# Tuning a minibinder against an LPP20-like domain

The target is a lipoprotein LPP20-like domain-containing protein from a Candidatus Calescamantes bacterium, possibly just one domain of it.

Target sequence: MIRKYVSFLIIVSLTSLWFACAKKEPEWVKRGSGAFPNEQKIYGVGVANQTPSEAMDRTRCDTRARAELAKILNTYVASLVTDFMENNRDFFNPDKEGLDEFTQSIVKTVTEATLVGSQIIDRYIDEDKKIHYCLAVLEINNALMNLSDKMKEAARQQHRALVKEKSDEMLKKLDEELKKKTERGF

The starting binder has 64 residues, forming two helices joined by a loop.

Starting sequence: SLSDKADEIYEKSMEKADELEEEVKDYLKSGKAKTVKDIVDAYKKLLKKLTKLYQKMYKEIRAL

In silico complex, binder last:
């Protein structure tokens, strides 16, 4: 008799402790990136419906979190690249018609390269709604370093093109001068 | 040679660009940048300095 009641009380107590240890809903589920007053990092929140495959649920959530992160990152990168390319139009693109396409290519390349460094740092499952949430993070400094690196690569390419242009002009001028000397003095 | 002179101008300009980039890295490590806006503003200032540097480099190479 007494052993049965003690076992029942132990089982009820362990069940209650398990329920009391259920994870609280994180602030970022409702507020998204606004839950993070430390703005040195940018955050993306993914949302996926629960299915029989938890692995697929995680993958869809992670993809959506990184997609939100990519949109935020692209906004910062596009703003900086557009301003820079406009101020350097003569250097990076002597052909005005190609500047916008070149600018978008840089924005895309920097965004994609930077997203490789993103991490999923938290997850939350709303068991009542059967919804998975996930949180992606990225340090914005990495995006801006990648941008600086891309600008230096572009400068190297433009330098080589400019050197070739100058070299070709000098060779053409020399050839013209030699032809003039041949016609006049020889 | 013209290529050697142009390469020298380019290399000196890229050394200066690296110095400017390092100044931004030092600023970020100092802890003075508190927000994403502070970081973006720091890089915006860097890009303005690089604009002047690249325009100067371009003019010098073309003057050869």
């Amino acid at each position: 008799m007494i052993r049965k009641y003690v076992s029942f009380l132990i089982i009820v107590s362990l069940t209650s402790l398990w329920f009391a240890c259920a994870k609280k809903e994180p602030e970022w589920v409702k507020r998204g990136s606004g839950a993070f007053p430390n703005e040195q990092k940018i955050y993306g929140v993914g949302v996926a419906n629960q299915t029989p495959s938890e692995a697929m649920d995680r993958t869809r959530c992670d993809t959506r979190a990184r997609a939100e992160l990519a949109k935020i990152l692209n906004t910062y990168v596009a703003s900086l690249v557009t301003d820079f390319m406009e101020n350097n139009r003569d250097f990076f693109n002597p052909d005005k018609e190609g500047l916008d396409e070149f600018t978008q290519s840089i924005v895309k390349t920097v965004t994609e390269a930077t997203l490789v460094g993103s991490q999923i740092i938290d997850r939350y499952i709303d068991e009542d709604k059967k919804i998975h949430y996930c949180l992606a993070v990225l340090e914005i400094n990495n995006a801006l370093m990648n941008l600086s690196d891309k600008m230096k690569e572009a400068a190297r390419q433009q330098h080589r093109a400019l050197v070739k242009e100058k070299s070709d002009e000098m060779l053409k001028k020399l050839d013209e001068e030699l032809k003039k000397k041949t016609e006049r003095g020889f | 040679s013209l290529s050697d002179k142009a390469d020298e101008i380019y290399e000196k300009s890229m050394e200066k660009a690296d110095e400017l980039e390092e100044e931004v890295k030092d600023y970020l490590k100092s802890g003075k940048a508190k927000t994403v806006k502070d970081i973006v503003d720091a890089y915006k200032k860097l890009l303005k300095k690089l604009t002047k540097l690249y325009q100067k480099m371009y003019k010098e190479i073309r003057a050869l």

The site on the target includes a loop and strand at P37–I42, a helical stretch from Y76 to F91, and another from I140 to M170. All structures and binding effects here are computed predictions, not measurements. Each mutant is built on the best design so far and compared with it.

## I39H + Y54G

What happens with I39H + Y54G, both in the binder's second helix?

Result: The mutant ranks lower and is dropped. Binder Y54 rests against target F84, F91 and A155, whereas glycine only grazes F91. H39 keeps isoleucine's contacts and adds a hydrogen bond to target N141. Losing the ring is a plausible cause, though the swaps are not separated here.

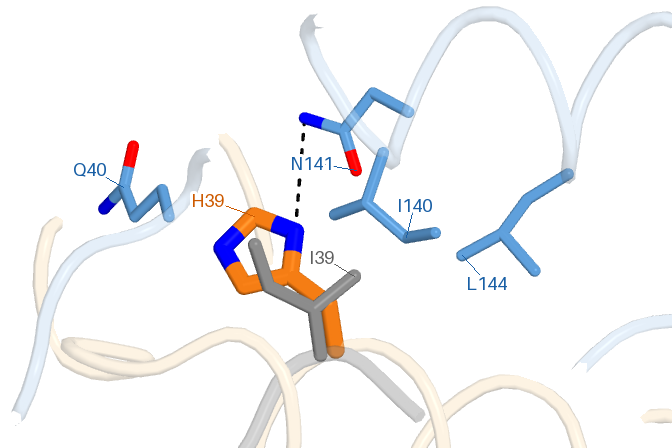
I39H near target Q40, I140 and N141, with the old side chain gray, the new one orange and target residues blue. Throughout, dashed lines are the polar contacts of just the one model drawn; the description keeps to bonds found in a majority of the models.

## Y54E

How does Y54E fare on its own?

Result: The modelled interaction gets weaker, so tyrosine stays. Glutamate still reaches target F91 and A155 but loses F84. This greasy patch seems to prefer a large ring to either a charge or an empty space.

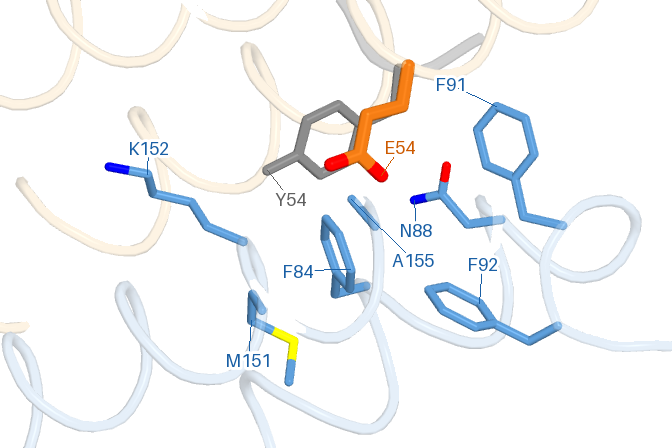
Y54E among target F84, F91 and A155.

## D7E + E21K

What does D7E + E21K do in the first helix?

Result: The ranking holds about level, and neither swap is kept. Either acid at binder position 7 hydrogen-bonds to target H159. At position 21, a hydrogen bond to target S148 and a salt bridge to K152 give way to a salt bridge with D149. With opposite charges side by side on the target, reversing the binder's charge may simply trade partners.

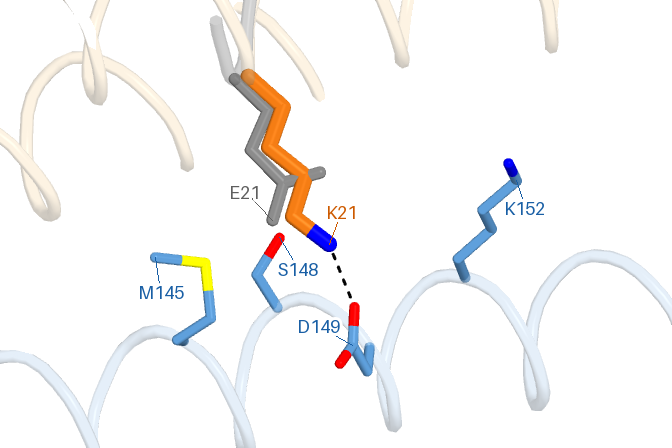
E21K beside target S148, D149 and K152.

## K25Q

Does K25Q, later in the first helix, make a difference?

Result: It is predicted to stabilize the complex and joins the best design so far. The binder's lysine merely brushes target M145, while glutamine hydrogen-bonds to target N141. Amides can both donate and accept hydrogen bonds, which probably makes these two a good match.

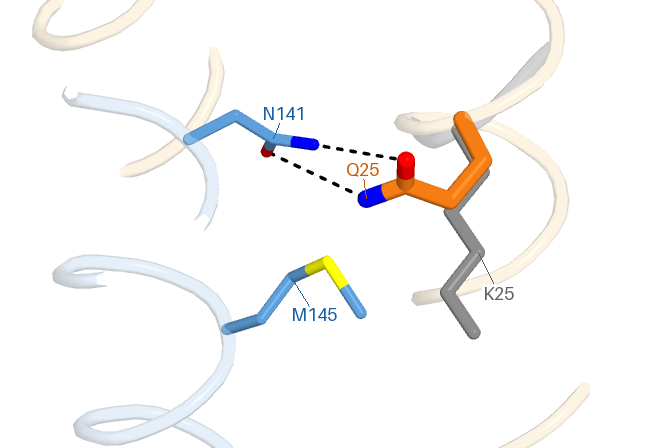
K25Q near target N141 and M145.

## E21Q + Y58L

What follows from E21Q + Y58L, one swap in each helix?

Result: This mutant ranks higher, and both swaps carry forward. Binder E21 forms a salt bridge with target K152 but also sits near the like-charged D149. Glutamine hydrogen-bonds to both S148 and D149, plausibly relieving that repulsion. Binder L58 touches target F91 and L162, as tyrosine does. Neither swap can be credited alone.

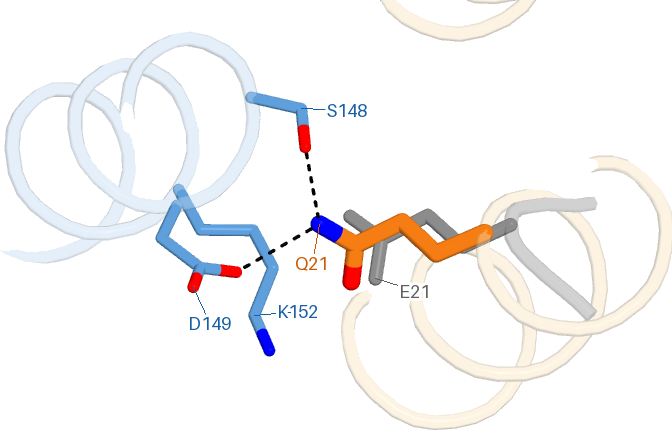
E21Q beside target S148, D149 and K152.

## M57Y + R62K

How about M57Y + R62K, near the binder's C-terminus?

Result: The modelled interaction is essentially unchanged, and the pair is set aside. Binder M57 only skims target A155 and H159, while tyrosine lies against F91, H159 and L162 and hydrogen-bonds to H159. However, K62 loses arginine's contact with target L162, and binder Q21 loses its bond to target D149. Gains and losses may cancel.

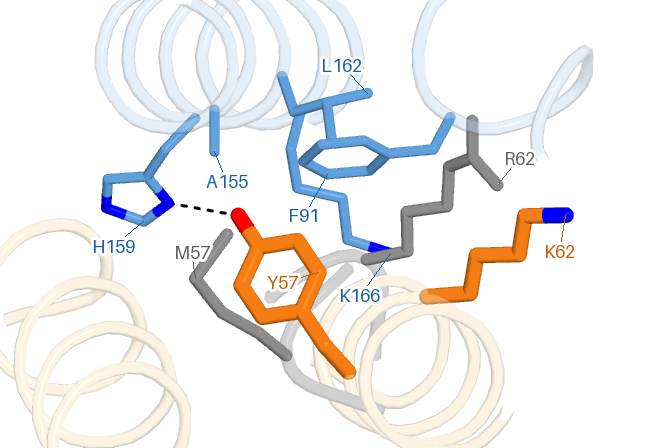
M57Y and R62K near target F91, H159, L162 and K166.

## M57F

What does M57F achieve by itself?

Result: It ranks about the same, so methionine stays. The ring meets target F91, H159, L162 and V163, but binder L2 loses target K166 and binder D7 loses its bond to target H159. Both aromatics seem to rearrange the interface without a net benefit.

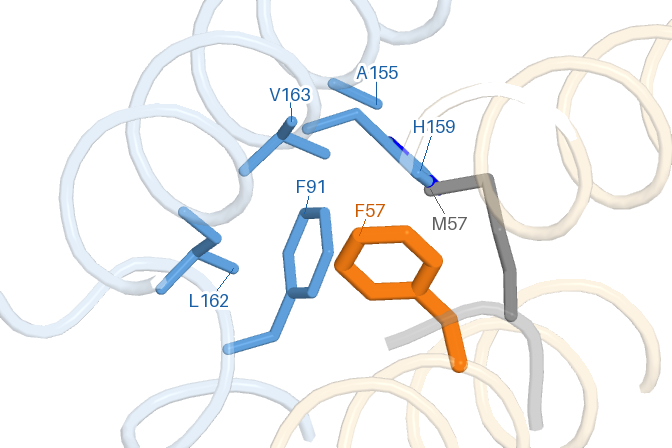
M57F among target F91, H159, L162 and V163.

## V40L + L47P

How does the second helix take V40L + L47P?

Result: The modelled interaction gets far weaker, and both swaps are discarded. Either residue at binder position 40 touches target Y76. Position 47 trades target L80 for M151 while keeping F84, and binder Q25 and Y43 lose hydrogen bonds to the target. Proline disrupts a helix's backbone hydrogen bonding, making it the likelier cause, though it is not tested alone.

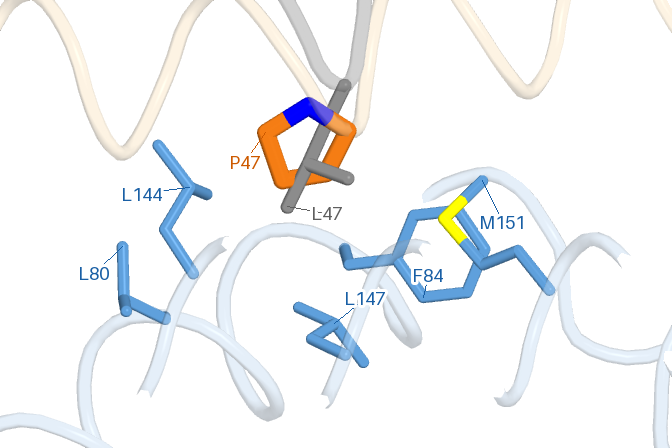
L47P near target L80, F84 and M151.

## Y10F + D18N

Where does Y10F + D18N, in the first helix, leave the design?

Result: It ranks higher and becomes the best design so far. Binder F10 keeps tyrosine's contacts with target R156 and H159 and adds A155. N18 replaces a salt bridge to target K152 with a hydrogen bond. Shedding the hydroxyl may let the ring sit closer, and an amide costs less to pull from water than an acid, but their shares are unknown.

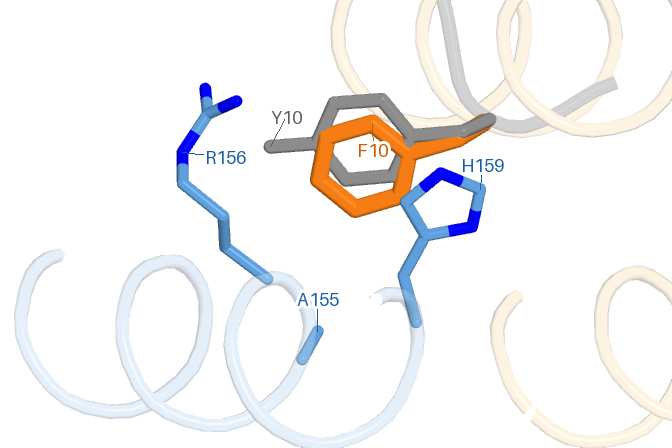
Y10F against target A155, R156 and H159.

## D7G

What if D7G removes a side chain early in the first helix?

Result: The ranking hardly moves, and aspartate is retained. Glycine gives up the hydrogen bond to target H159, while small contacts shift elsewhere. As with glutamate at this position, the outcome suggests some tolerance.

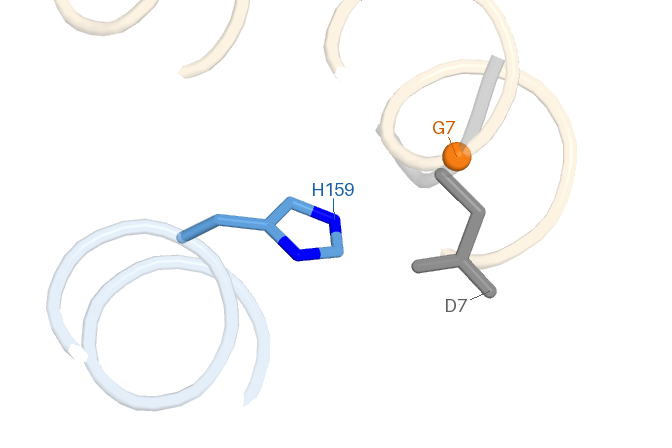
D7G beside target H159.

## L2T + K34I

What comes of L2T + K34I, at the binder's N-terminus and in its loop?

Result: The pair is predicted to destabilize the complex and is not kept. Binder L2 touches target K166 and M170, but threonine reaches only K166. I34 gains contact with target N38 and a backbone hydrogen bond to E39. The lost hydrophobic contact may matter, as may binder Q21 and Y43 losing interactions with target M145.

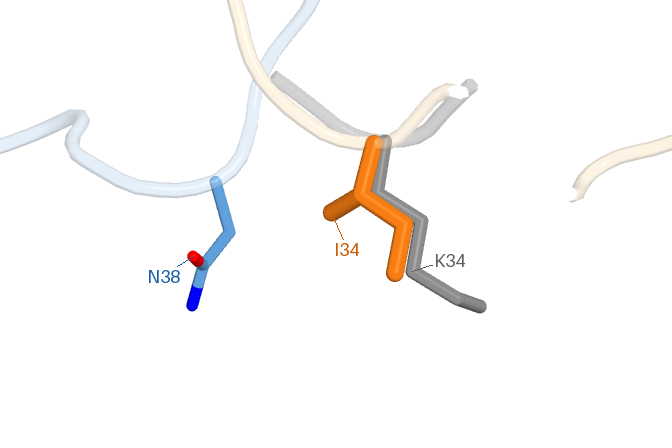
K34I next to target N38.

## L28V

What is the effect of L28V, late in the first helix?

Result: The modelled interaction gets stronger, and valine carries forward. Both side chains touch target N141, and V28 adds a backbone hydrogen bond to target Q40. A smaller residue may allow a closer approach, but that bond also appears with leucine in the D7G mutant, so it is an incomplete explanation.

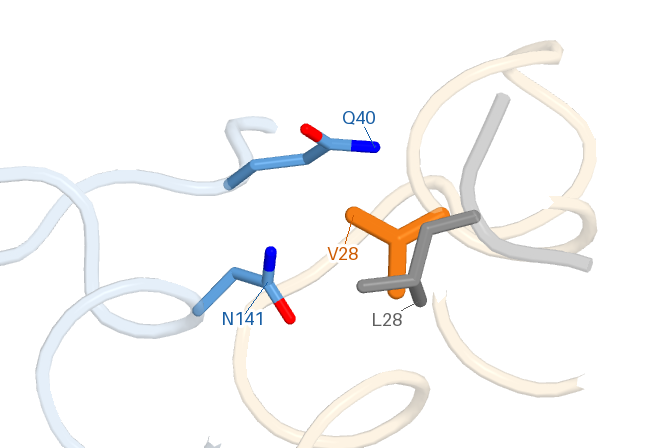
L28V near target Q40 and N141.

## V40Y + L58I

How does V40Y + L58I, in the second helix, compare?

Result: The mutant ranks lower and is left behind. Binder Y40 keeps target Y76, adds L80 and hydrogen-bonds to S79. In the best design so far, binder L58 touches target D90 and F91, while isoleucine keeps only F91. Either swap could be responsible, and added contacts evidently do not guarantee a higher rank.

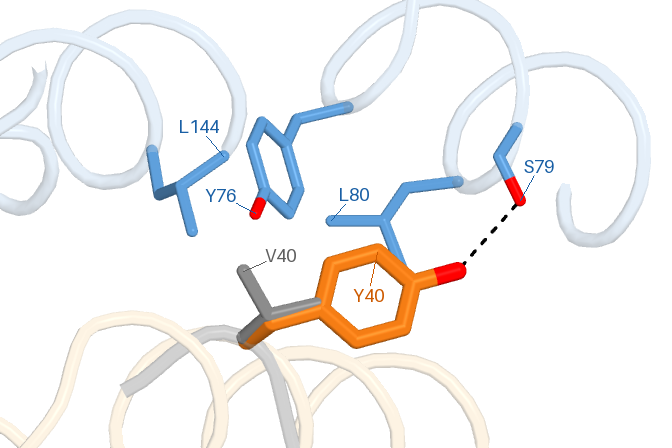
V40Y among target Y76, S79 and L80.

## S3G + I61V

Does S3G + I61V, trimming a side chain near each end, matter?

Result: The modelled interaction gets weaker, so neither swap stays. Both binder positions make only glancing contact before and after, and binder Q21 slips off target K152. The contacts explain little, although glycine and valine are both poor helix formers.

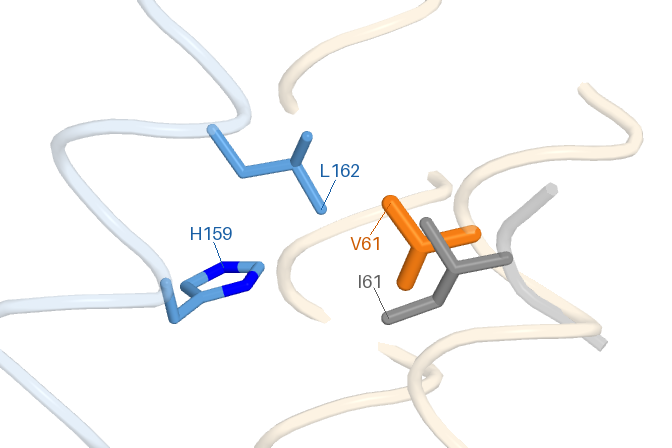
I61V near target H159 and L162.

## L58V

What does L58V do alone?

Result: It ranks lower, and leucine remains. Valine keeps target F91 and trades D90 for L162, while binder Q21 loses contact with target K152. Like isoleucine, valine branches close to the backbone, which may suit this helical position less well than leucine's shape.

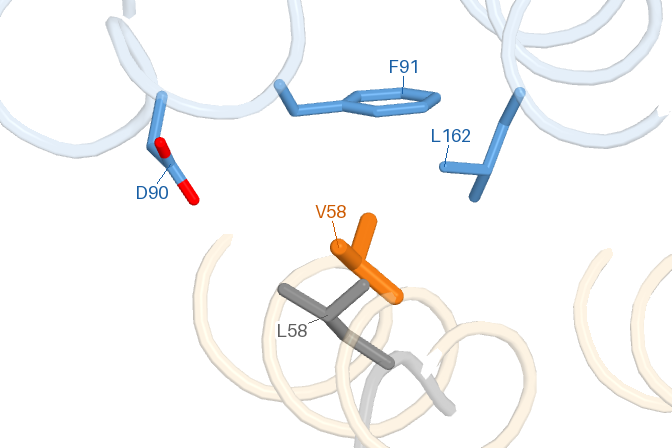
L58V near target D90, F91 and L162.

## The final design

The best design overall carries Y10F + D18N + E21Q + K25Q + L28V + Y58L. It ranks far higher than the start, and its interface is predicted with confidence.

Final sequence: SLSDKADEIFEKSMEKANELQEEVQDYVKSGKAKTVKDIVDAYKKLLKKLTKLYQKMLKEIRAL

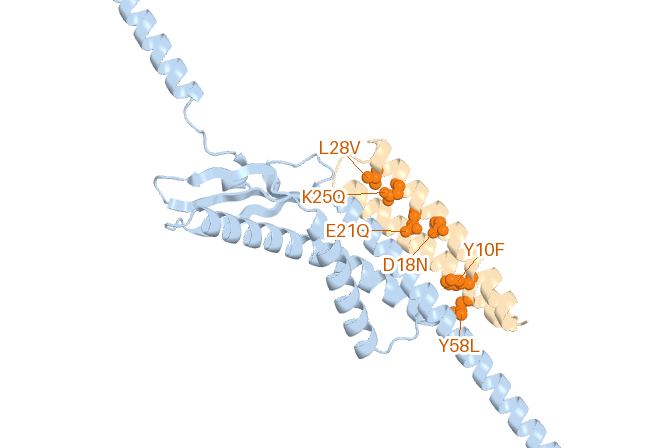
The final complex, with the target pale blue, the binder pale orange and side chains that differ from the start as orange spheres.

## What this target wants

The predictions favor a largely hydrophobic second helix. Binder V36, I39, V40, Y43 and L47 cover target I42, Y76, L80, F84, I140 and L144, though none is changed alone. The patch around target F84 and F91 favors a large ring at binder position 54, with leucine at 58.

On the first helix, the favored design places neutral amides at 18, 21 and 25, facing target K152, S148, D149 and N141. It has phenylalanine at 10, against target A155, R156 and H159, and valine at 28, near target Q40. The changes at 10, 18 and 21 are supported only as parts of pairs.

The predictions argue against glutamate at 54 and valine at 58. Paired swaps also cast doubt on glycine at 54, threonine at 2, isoleucine at 58 and especially proline at 47. Aromatic rings at 57 add contacts but bring no predicted gain.